Substitutions in a nanobody against a bacterial YdhG-like domain-containing protein

The target is a bacterial YdhG-like domain-containing protein with this sequence: MADSPSDKIDARIDELGDWRGDTLALIRTLIKKAVPDVTEEWKWRGVPTWYHDGMICTGETYKDKVKVTFAKGASLDDPAGLFNSSLGGNTRRAIDIADGDNLDQDAFMALIRAAVALNAQ

The starting binder is a nanobody, numbered sequentially rather than by an antibody scheme: QLQLQESGPGLVKPSETLSLTCTVSGGSVSNGNYFWGWIRQPPGKGLEWIGDIFGLDITKYNPSLENRVTISVDTSKNQFSLKLSSVTAADTAVYYCARMGYRSRPGLNFYVRGQGTLVTVSS

The two are predicted to dock like this:
């Protein structure tokens, strides 16, 4: 039997074993707090992805950062200025999080909720 | 360098509340990406995870203690604290505060811990 997408995300967090795993766990917790019925997926051979009425965002880990890419980020208001990457893209916007960065958790959850609302249109 | 120091009474009477504070230096307790936690070691036994807090208000506690434990943060003093209610002699232990790592399972994953403080529960 294949592991669920949620099981694969659990395994990735444990395998990372460092601040990137901690950050991915935080992002996942905030997404679930904002959208209790969110669907978790494991796409493109290893990308944690969150869905509700369409794709919300992905959570990729790199050597020096965790990148949260909003599928429709260009169409979202970002009053707190969280987006700091992929700023030139037609549709996507991203939040790059480095070790020691302090993510505005309320603002992040507001972006997640806005993405869900956009998907529902 | 991040440093952590426990403080609080070393002697607590049965049925009362054990209260400890961890002072953080070389870093900020307000860092929402960090997990601030408490662990303890009863005499002659292994380390036991008590709980941790992140995002200033999101807590996870050891199920065996959860009814008696509160962990909180005071950003103005750069501190976080432990309250353990209704203590008995079984709560006698060396208590450590720590910056914890987060895993899919709660456990003894920490990056930095304090030197520890002995708390004795005795009449």
């Amino acid at each position: 039997m294949a592991d669920s997408p949620s099981d694969k995300i659990d395994a990735r967090i444990d395998e990372l074993g460092d601040w990137r795993g901690d950050t991915l766990a935080l992002i996942r917790t905030l997404i679930k707090k904002a959208v209790p019925d969110v669907t978790e997926e494991w796409k493109w051979r290893g990308v944690p992805t969150w869905y509700h009425d369409g794709m919300i965002c992905t959570g990729e880990t790199y050597k020096d950062k965790v990148k949260v890419t909003f599928a429709k980020g260009a169409s979202l208001d970002d009053p707190a200025g969280l987006f700091n990457s992929s700023l030139g893209g037609n549709t996507r916007r991203a939040i790059d999080i480095a070790d020691g960065d302090n993510l505005d958790q309320d603002a992040f959850m507001a972006l997640i909720r806005a993405a869900v609302a956009l998907n529902a249109q | 360098q991040l440093q952590l120091q426990e403080s609080g009474p070393g002697l607590v009477k049965p049925s009362e509340t054990l209260s400890l504070t961890c002072t953080v230096s070389g870093g900020s307790v307000s860092n929402g990406n960090y997990f601030w936690g408490w662990i303890r070691q009863p005499p002659g036994k292994g380390l036991e995870w008590i709980g941790d807090i992140f995002g200033l208000d999101i807590t996870k506690y050891n199920p065996s203690l959860e009814n008696r434990v509160t962990i909180s943060v005071d950003t103005s003093k750069n501190q976080f604290s432990l309250k353990l209610s209704s203590v008995t002699a079984a709560d006698t232990a060396v208590y450590y505060c720590a910056r914890m790592g987060y895993r899919s399972r709660p456990g003894l994953n920490f990056y930095v811990r304090g030197q520890g403080t002995l708390v004795t529960v005795s009449s």

All structures and outcomes here are computed predictions, and none has been tested by experiment.

The Val29→Thr mutant is predicted to be better able to bind the target than the starting nanobody. Position 29 lies in CDR1, and neither valine nor threonine keeps up any contact with the target, so the contacts do not explain the gain. Threonine has nearly the shape of valine, with a hydroxyl in place of a methyl, and may act indirectly on how the loop sits. This mutant becomes the parent sequence, the best design so far, on which the next substitution is made and against which it is judged.

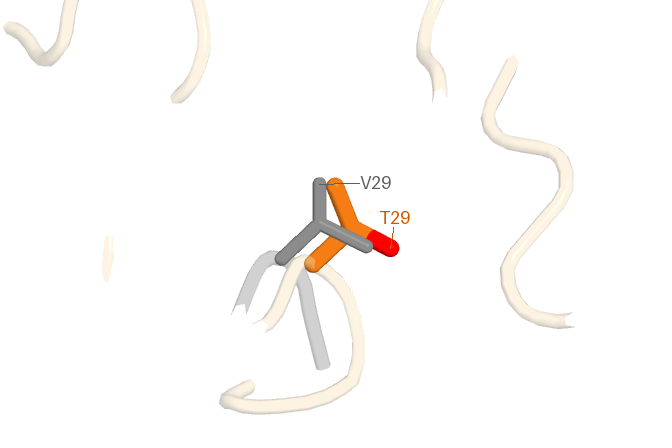
Val29→Thr is shown with the old side chain in gray and the new one in orange, while target residues, blue in other close-ups, are too distant to be drawn. Here and below, any dashes link polar atoms that lie close in one sampled model; the discussion ignores those that don't recur across predictions.

In the presence of Tyr34→Leu, predicted binding appears greatly diminished. Tyr34 of CDR1 only brushes target Gly100, yet with leucine the nanobody can no longer be placed reliably on the target. So light a contact hardly accounts for the loss, and the aromatic ring may instead help to shape the loop. Tyr34 stays.

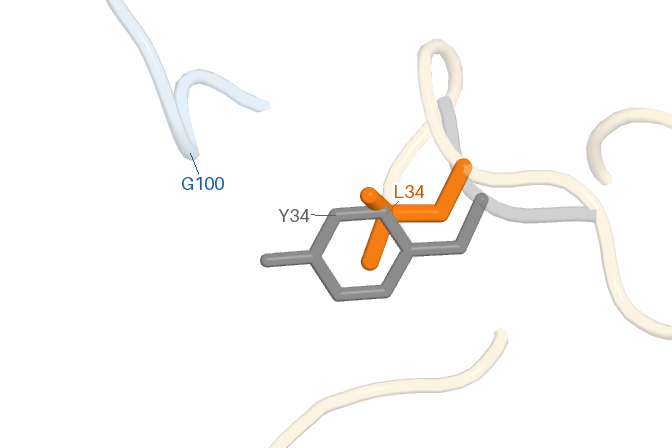
Tyr34→Leu is shown beside target Gly100.

With Gly55→Val, the nanobody is expected to rank above the parent sequence as a binder. Gly55 in CDR2 only grazes target Gln105, whereas valine rests against target Leu26, Thr29 and Gln105, probably covering helical surface that glycine leaves bare. Nearby, binder Phe54 gains contact with target Ala25, binder Leu56 meets target Lys33, and binder Arg99 forms a salt bridge with target Asp22.

In exchange, binder Ser30 and Gly32 lose their backbone hydrogen bonds to target Asn102, and binder Asn31 loses its bond to the backbone of target Gly100. The new contacts seem to outweigh these losses, and Val55 joins Thr29 in the parent sequence.

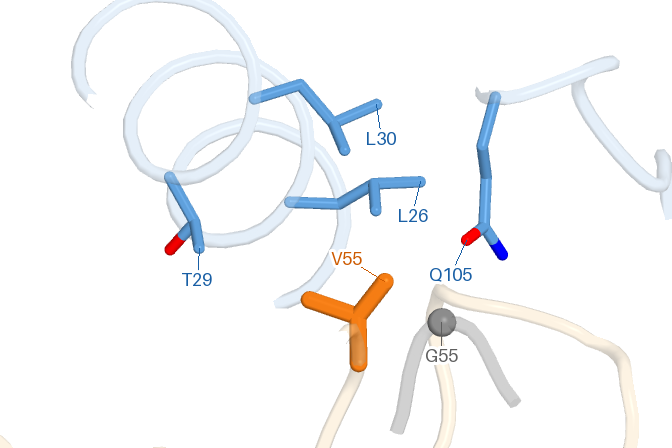
Gly55→Val is shown with target Leu26, Thr29, Leu30 and Gln105.

The modeled complex suggests that Gly32→Tyr, versus the parent sequence, loosens binding severely. Gly32 of CDR1 lies in light contact with target Leu26, Asn102 and Gln105, and the tyrosine mutant has no dependable bound arrangement. A glycine this close to the target may leave no room for a ring, or it may adopt backbone angles that other residues find costly. The substitution is dropped.

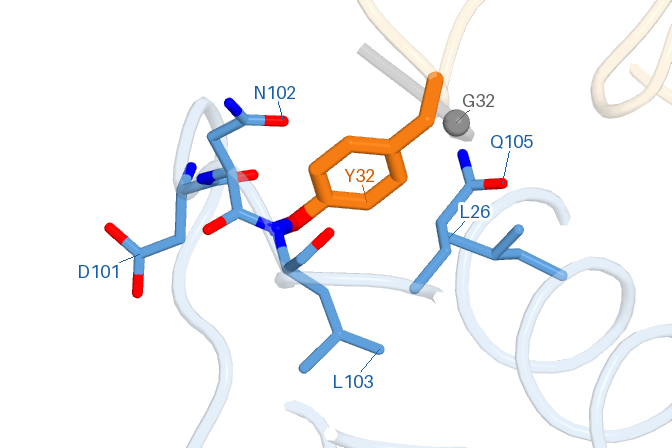
Gly32→Tyr is shown with target Leu26, Asp101, Asn102, Leu103 and Gln105.

The Leu56→Val mutant is predicted to be far less able to bind the target. Leu56 in CDR2 lies against target Leu30 and Lys33, while valine holds no lasting contact. Binder Val55 also parts from target Thr29, and the salt bridge from binder Arg99 to target Asp22 disappears. Binder Gly32 recovers its backbone hydrogen bond to target Asn102 and binder Phe54 meets target Thr29, but these do not compensate. Valine, one carbon shorter than leucine, probably cannot reach the helix, and the parent sequence keeps Leu56.

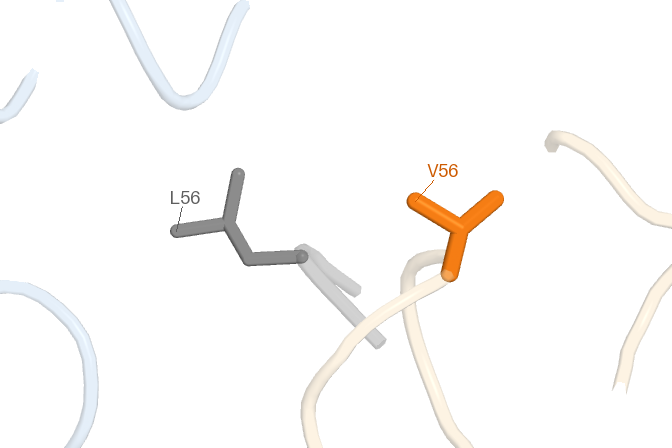
Leu56→Val is shown with the old binder laid onto the new pose and no target residue near enough to draw.

In the presence of Phe54→Tyr, computed binding appears much weaker. Phe54 of CDR2 sits against target Ala25 and Leu26, and with tyrosine no convincing complex emerges. The only addition is a hydroxyl, which suggests that this nonpolar patch has either no space or no hydrogen-bonding partner for it. Phe54 is retained.

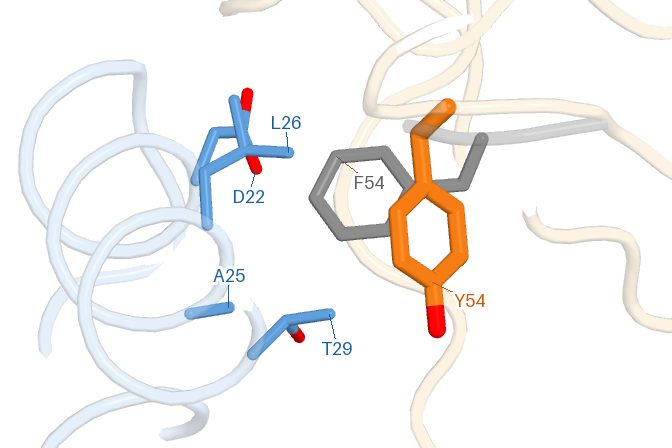
Phe54→Tyr is shown with target Asp22, Ala25, Leu26 and Thr29.

With Phe54→Leu, the nanobody is expected to rank far below the parent sequence. Where phenylalanine covers target Ala25 and Leu26, leucine leaves the position of the whole binder uncertain. Leucine is also nonpolar, so hydrophobicity alone seems insufficient. Read together with the tyrosine mutant, this points to a need for the size and flat shape of a plain phenyl ring. The parent sequence is unchanged.

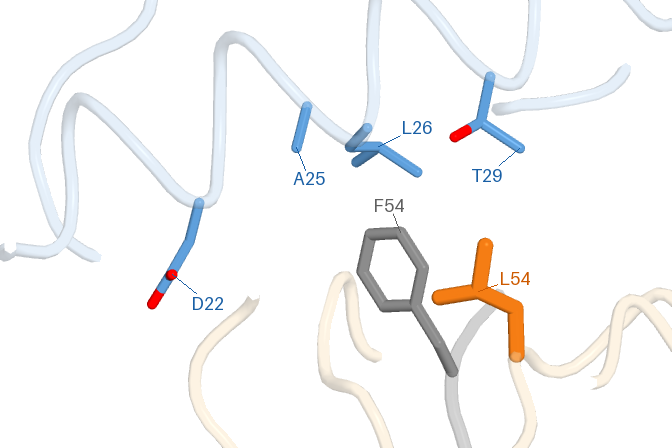
Phe54→Leu is shown with target Asp22, Ala25, Leu26 and Thr29.

Modeling suggests that Gly32→Leu greatly loosens binding relative to the parent sequence. The light contacts of glycine with target Leu26, Asn102 and Gln105 give way to a complex too uncertain to interpret. An aliphatic side chain thus fails here just as an aromatic one does, which fits either a lack of room or a backbone that needs glycine. Gly32 remains.

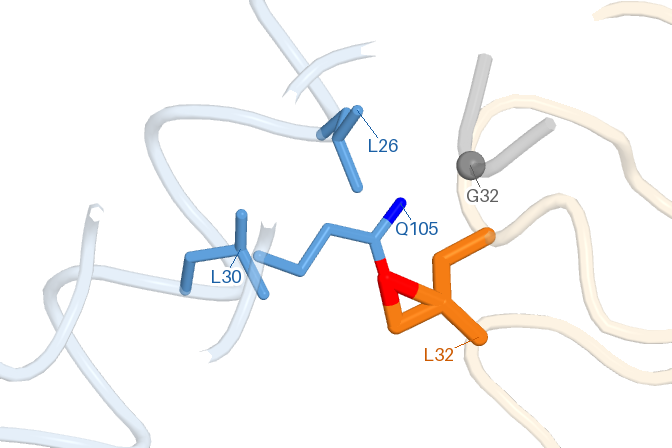
Gly32→Leu is shown with target Leu26, Leu30 and Gln105.

The Leu56→Gln substitution is predicted to leave the nanobody much less able to bind. Glutamine gives up the contacts of leucine with target Leu30 and Lys33 and merely skims target Gln105. Binder Val55 comes away from target Leu26 and Thr29, and binder Arg99 loses its salt bridge to target Asp22. A new salt bridge from binder Asp57 to target Lys33, with contact between binder Phe54 and target Thr29, does not rescue the mutant. Glutamine has the length that valine lacks but ends in a polar amide, so the position seems to need nonpolar character as well as reach. Leu56 stays.

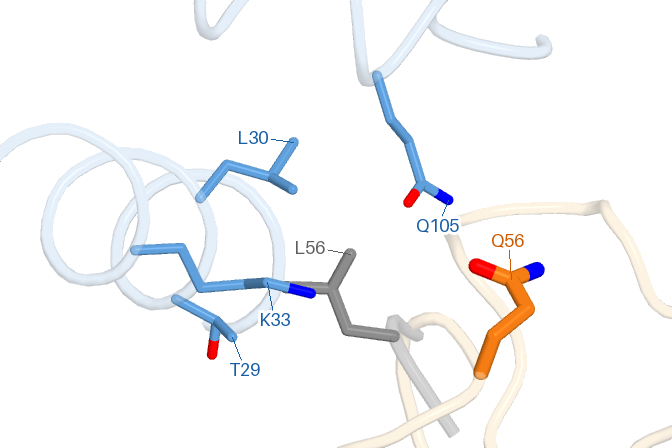
Leu56→Gln is shown with target Thr29, Leu30, Lys33 and Gln105.

In the presence of Asn31→Ser, predicted binding appears diminished. Asn31 of CDR1 leans on target Asn102, whereas serine makes only glancing contact with target Asp101, Asn102, Leu103 and Gln105. Binder Asn33 gains contact with target Leu26, but this is not enough. A small polar side chain may support this stretch of the loop less well, and the substitution is not kept.

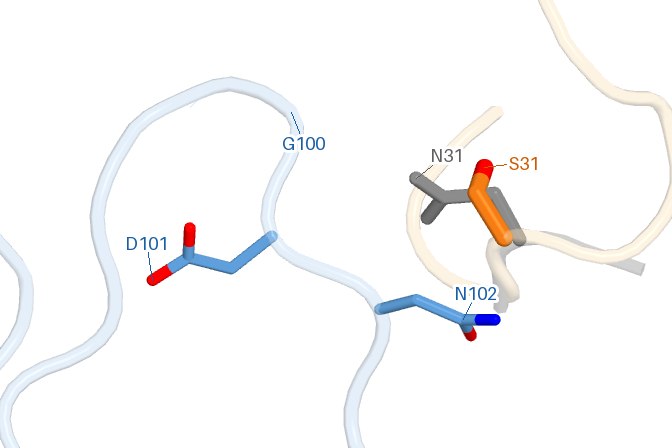
Asn31→Ser is shown with target Gly100, Asp101 and Asn102.

With Tyr102→Met, the nanobody is expected to rank far below the parent sequence as a binder. Binder Tyr102 in CDR3 lies across target Ile13, Asp22 and Ala25, and its backbone hydrogen bonds to that same aspartate. The methionine mutant finds no trustworthy placement. Methionine could in principle make the same backbone bond, so the loss more likely reflects the broad, rigid ring, which a flexible chain replaces poorly. The tyrosine is retained.

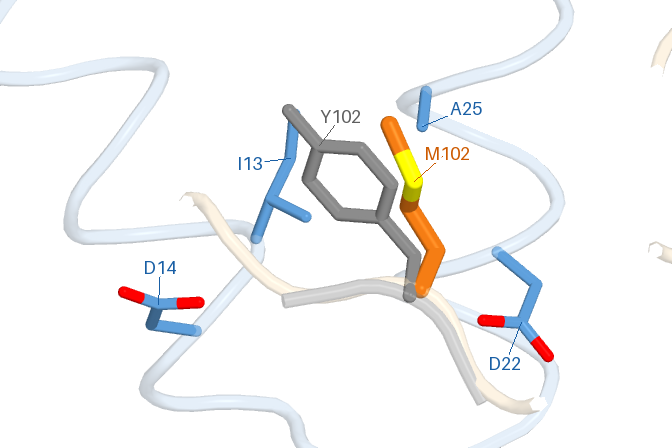
Tyr102→Met is shown with target Ile13, Asp14, Asp22 and Ala25.

The modeling suggests that Gly101→Glu, versus the parent sequence, sharply loosens binding. Binder Gly101 in CDR3 just reaches target Asp22, and with glutamate the binding mode is unresolved. The substitution would bring bulk and negative charge close to target Asp18 and Asp22, so crowding and repulsion are both plausible causes. The glycine stays.

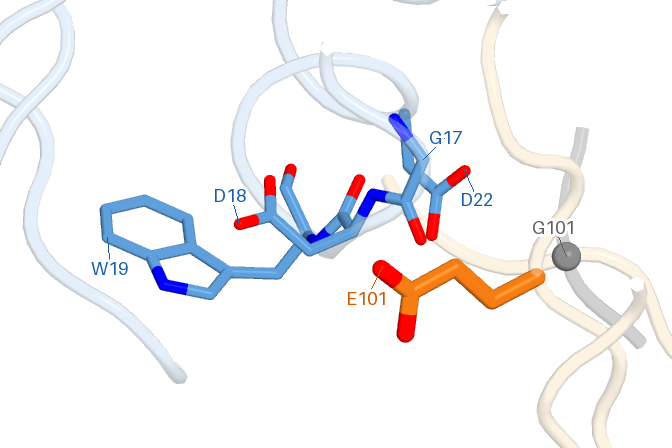
Gly101→Glu is shown with the mutant laid onto the earlier design's pose, beside target Gly17, Asp18, Trp19 and Asp22.

The Asn31→Ile mutant is predicted to be far better able to bind the target. Isoleucine only brushes target Asn102, on which asparagine rests, so its own contact does not explain the gain. Elsewhere, binder Asn33 settles against target Asp22 and Leu26, while binder Tyr111 loses a hydrogen bond to the backbone of target Asp18.

One reading is that the branched, nonpolar side chain favors a CDR1 conformation that seats Asn33 more fully. Serine at position 31 also brings binder Asn33 against target Leu26 and yet fares worse, so that contact alone cannot be the answer. Ile31 joins Thr29 and Val55 in the parent sequence.

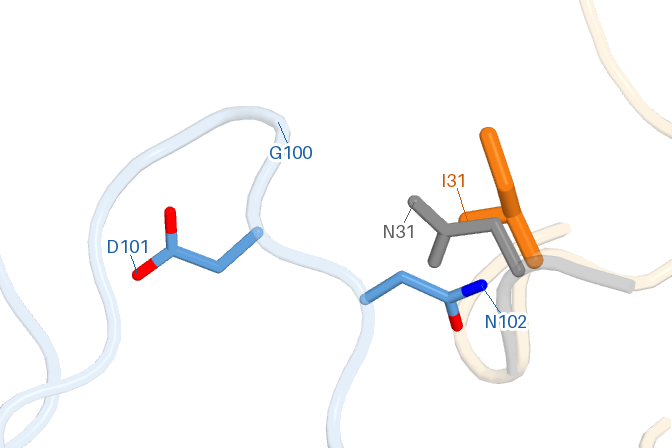
Asn31→Ile is shown with target Gly100, Asp101 and Asn102.

In the presence of Tyr111→Lys, computed binding appears greatly reduced. Tyr111 of CDR3 lies against target Asp18 and Asp22 and hydrogen bonds to the latter, while the lysine mutant cannot be positioned with any certainty. A positive charge might seem a natural partner for aspartates, but it apparently cannot replace the surface of the ring and its well-placed hydroxyl. Tyr111 is kept.

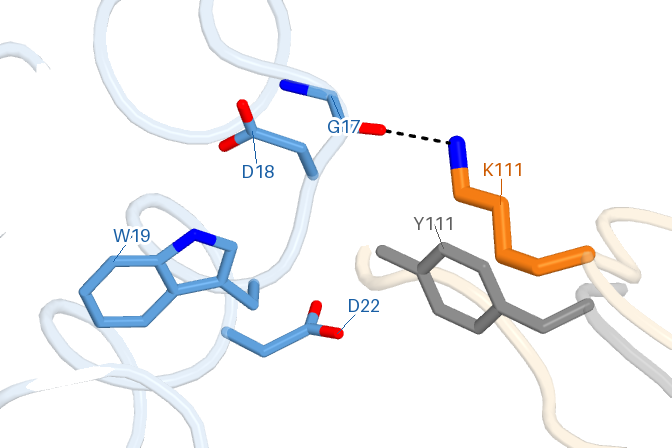
Tyr111→Lys is shown with target Gly17, Asp18, Trp19 and Asp22.

With Asn33→Glu, the nanobody is expected to rank far below the parent sequence. Binder Asn33 in CDR1 fits against target Asp22 and Leu26 and hydrogen bonds to target Thr23. With glutamate, no reliable complex is obtained. Glutamate is longer, lacks the hydrogen-bond donor of the amide and would put a negative charge beside target Asp22, any of which could spoil the fit. The asparagine remains.

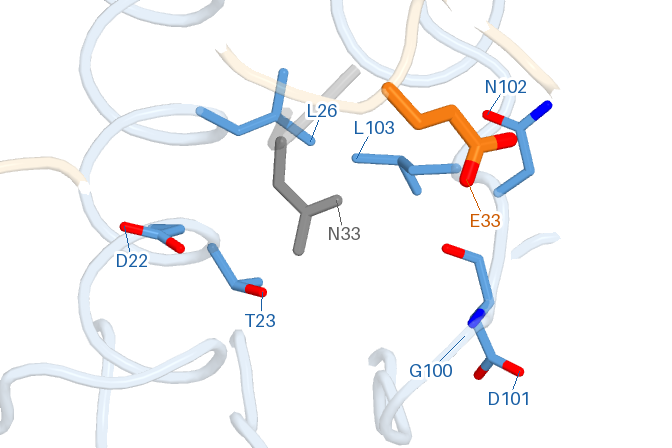
Asn33→Glu is shown with the mutant laid onto the earlier design's pose, near target Asp22, Thr23, Leu26 and Gly100 through Leu103.

The modeled complex suggests that Phe54→Leu, now made in the parent sequence carrying Ile31, greatly loosens binding. Leucine loses the contacts of the ring with target Ala25 and Leu26 and only grazes target Gln105. Binder Asn33 leaves target Asp22 and Leu26, and binder Val55 also leaves target Leu26. Instead, binder Ile31 and Tyr34 meet target Gly100, and that tyrosine hydrogen bonds to target Asp99. This trade suggests that Phe54 helps to hold its neighbors against the target helix. The substitution is again rejected.

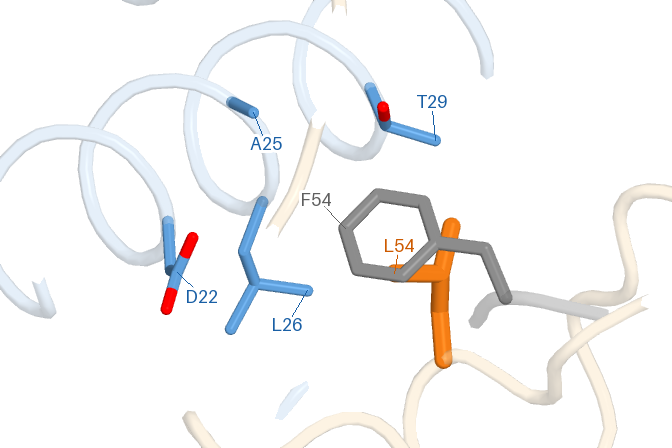
Phe54→Leu is shown among target Asp22, Ala25, Leu26 and Thr29.

The Leu56→Tyr mutant is predicted to be much less able to bind the target. The contacts of leucine with target Leu30 and Lys33 vanish, tyrosine finds no stable partner, and the nanobody shifts on the target. Binder Asn33 comes off target Asp22 and Leu26, and binder Phe54 off target Ala25. Binder Ile31 now rests on target Gly100, whose backbone hydrogen bonds with binder Asn33. The ring is probably too bulky for the place that leucine fills, and Leu56 stays.

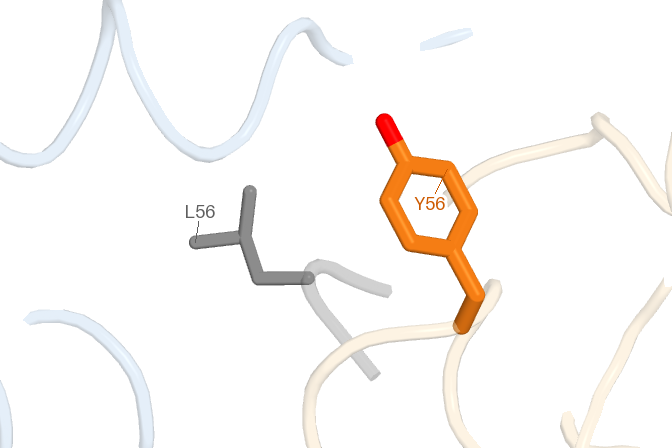
Leu56→Tyr is shown with the old binder laid onto the new pose and no target residue close enough to appear.

The best design overall is Val29→Thr/Asn31→Ile/Gly55→Val, which is predicted to bind far better than the starting nanobody, through a confidently modeled interface. Its sequence is: QLQLQESGPGLVKPSETLSLTCTVSGGSTSIGNYFWGWIRQPPGKGLEWIGDIFVLDITKYNPSLENRVTISVDTSKNQFSLKLSSVTAADTAVYYCARMGYRSRPGLNFYVRGQGTLVTVSS

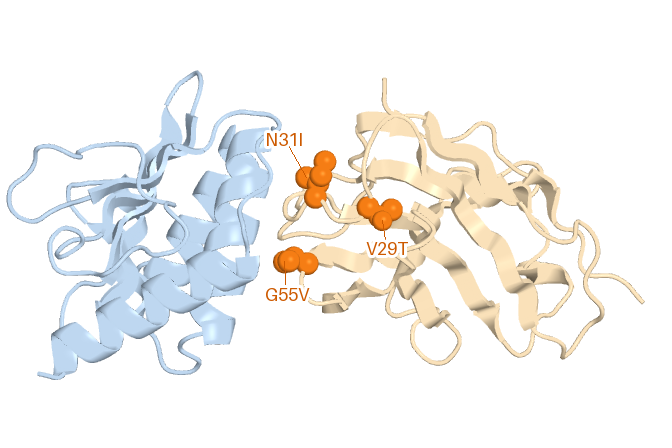
The whole final complex is shown with the target in pale blue, the binder in pale orange and the side chains that differ from the start as orange spheres.

The predictions favor a binder that covers the target helix from Asp22 to Lys33 with closely fitted side chains. In CDR2 these are nonpolar: a plain phenyl ring at position 54 over target Ala25 and Leu26, valine at 55 against target Leu26 and Thr29, and leucine at 56 reaching target Leu30 and Lys33. Around target Asp22 they favor neutral aromatic or hydrogen-bonding residues, namely binder Asn33, Tyr102 and Tyr111. Binder Phe35 also meets target Asp22, and binder Ser104 rests on target Asp10 and hydrogen bonds to target Asp14, although no mutant tests either position. In CDR1, Thr29 and Ile31 are favored despite little or no direct contact, perhaps because they shape the loop.

The predictions disfavor large side chains in place of binder Gly32, glutamate at binder positions 33 and 101 beside target Asp22, and the nonaromatic replacements tried for binder Tyr34, Tyr102 and Tyr111. They also argue against treating binder Phe54 and Leu56 as generic hydrophobic residues, since even an added hydroxyl on the first or one carbon fewer in the second carries a large cost in modeled binding.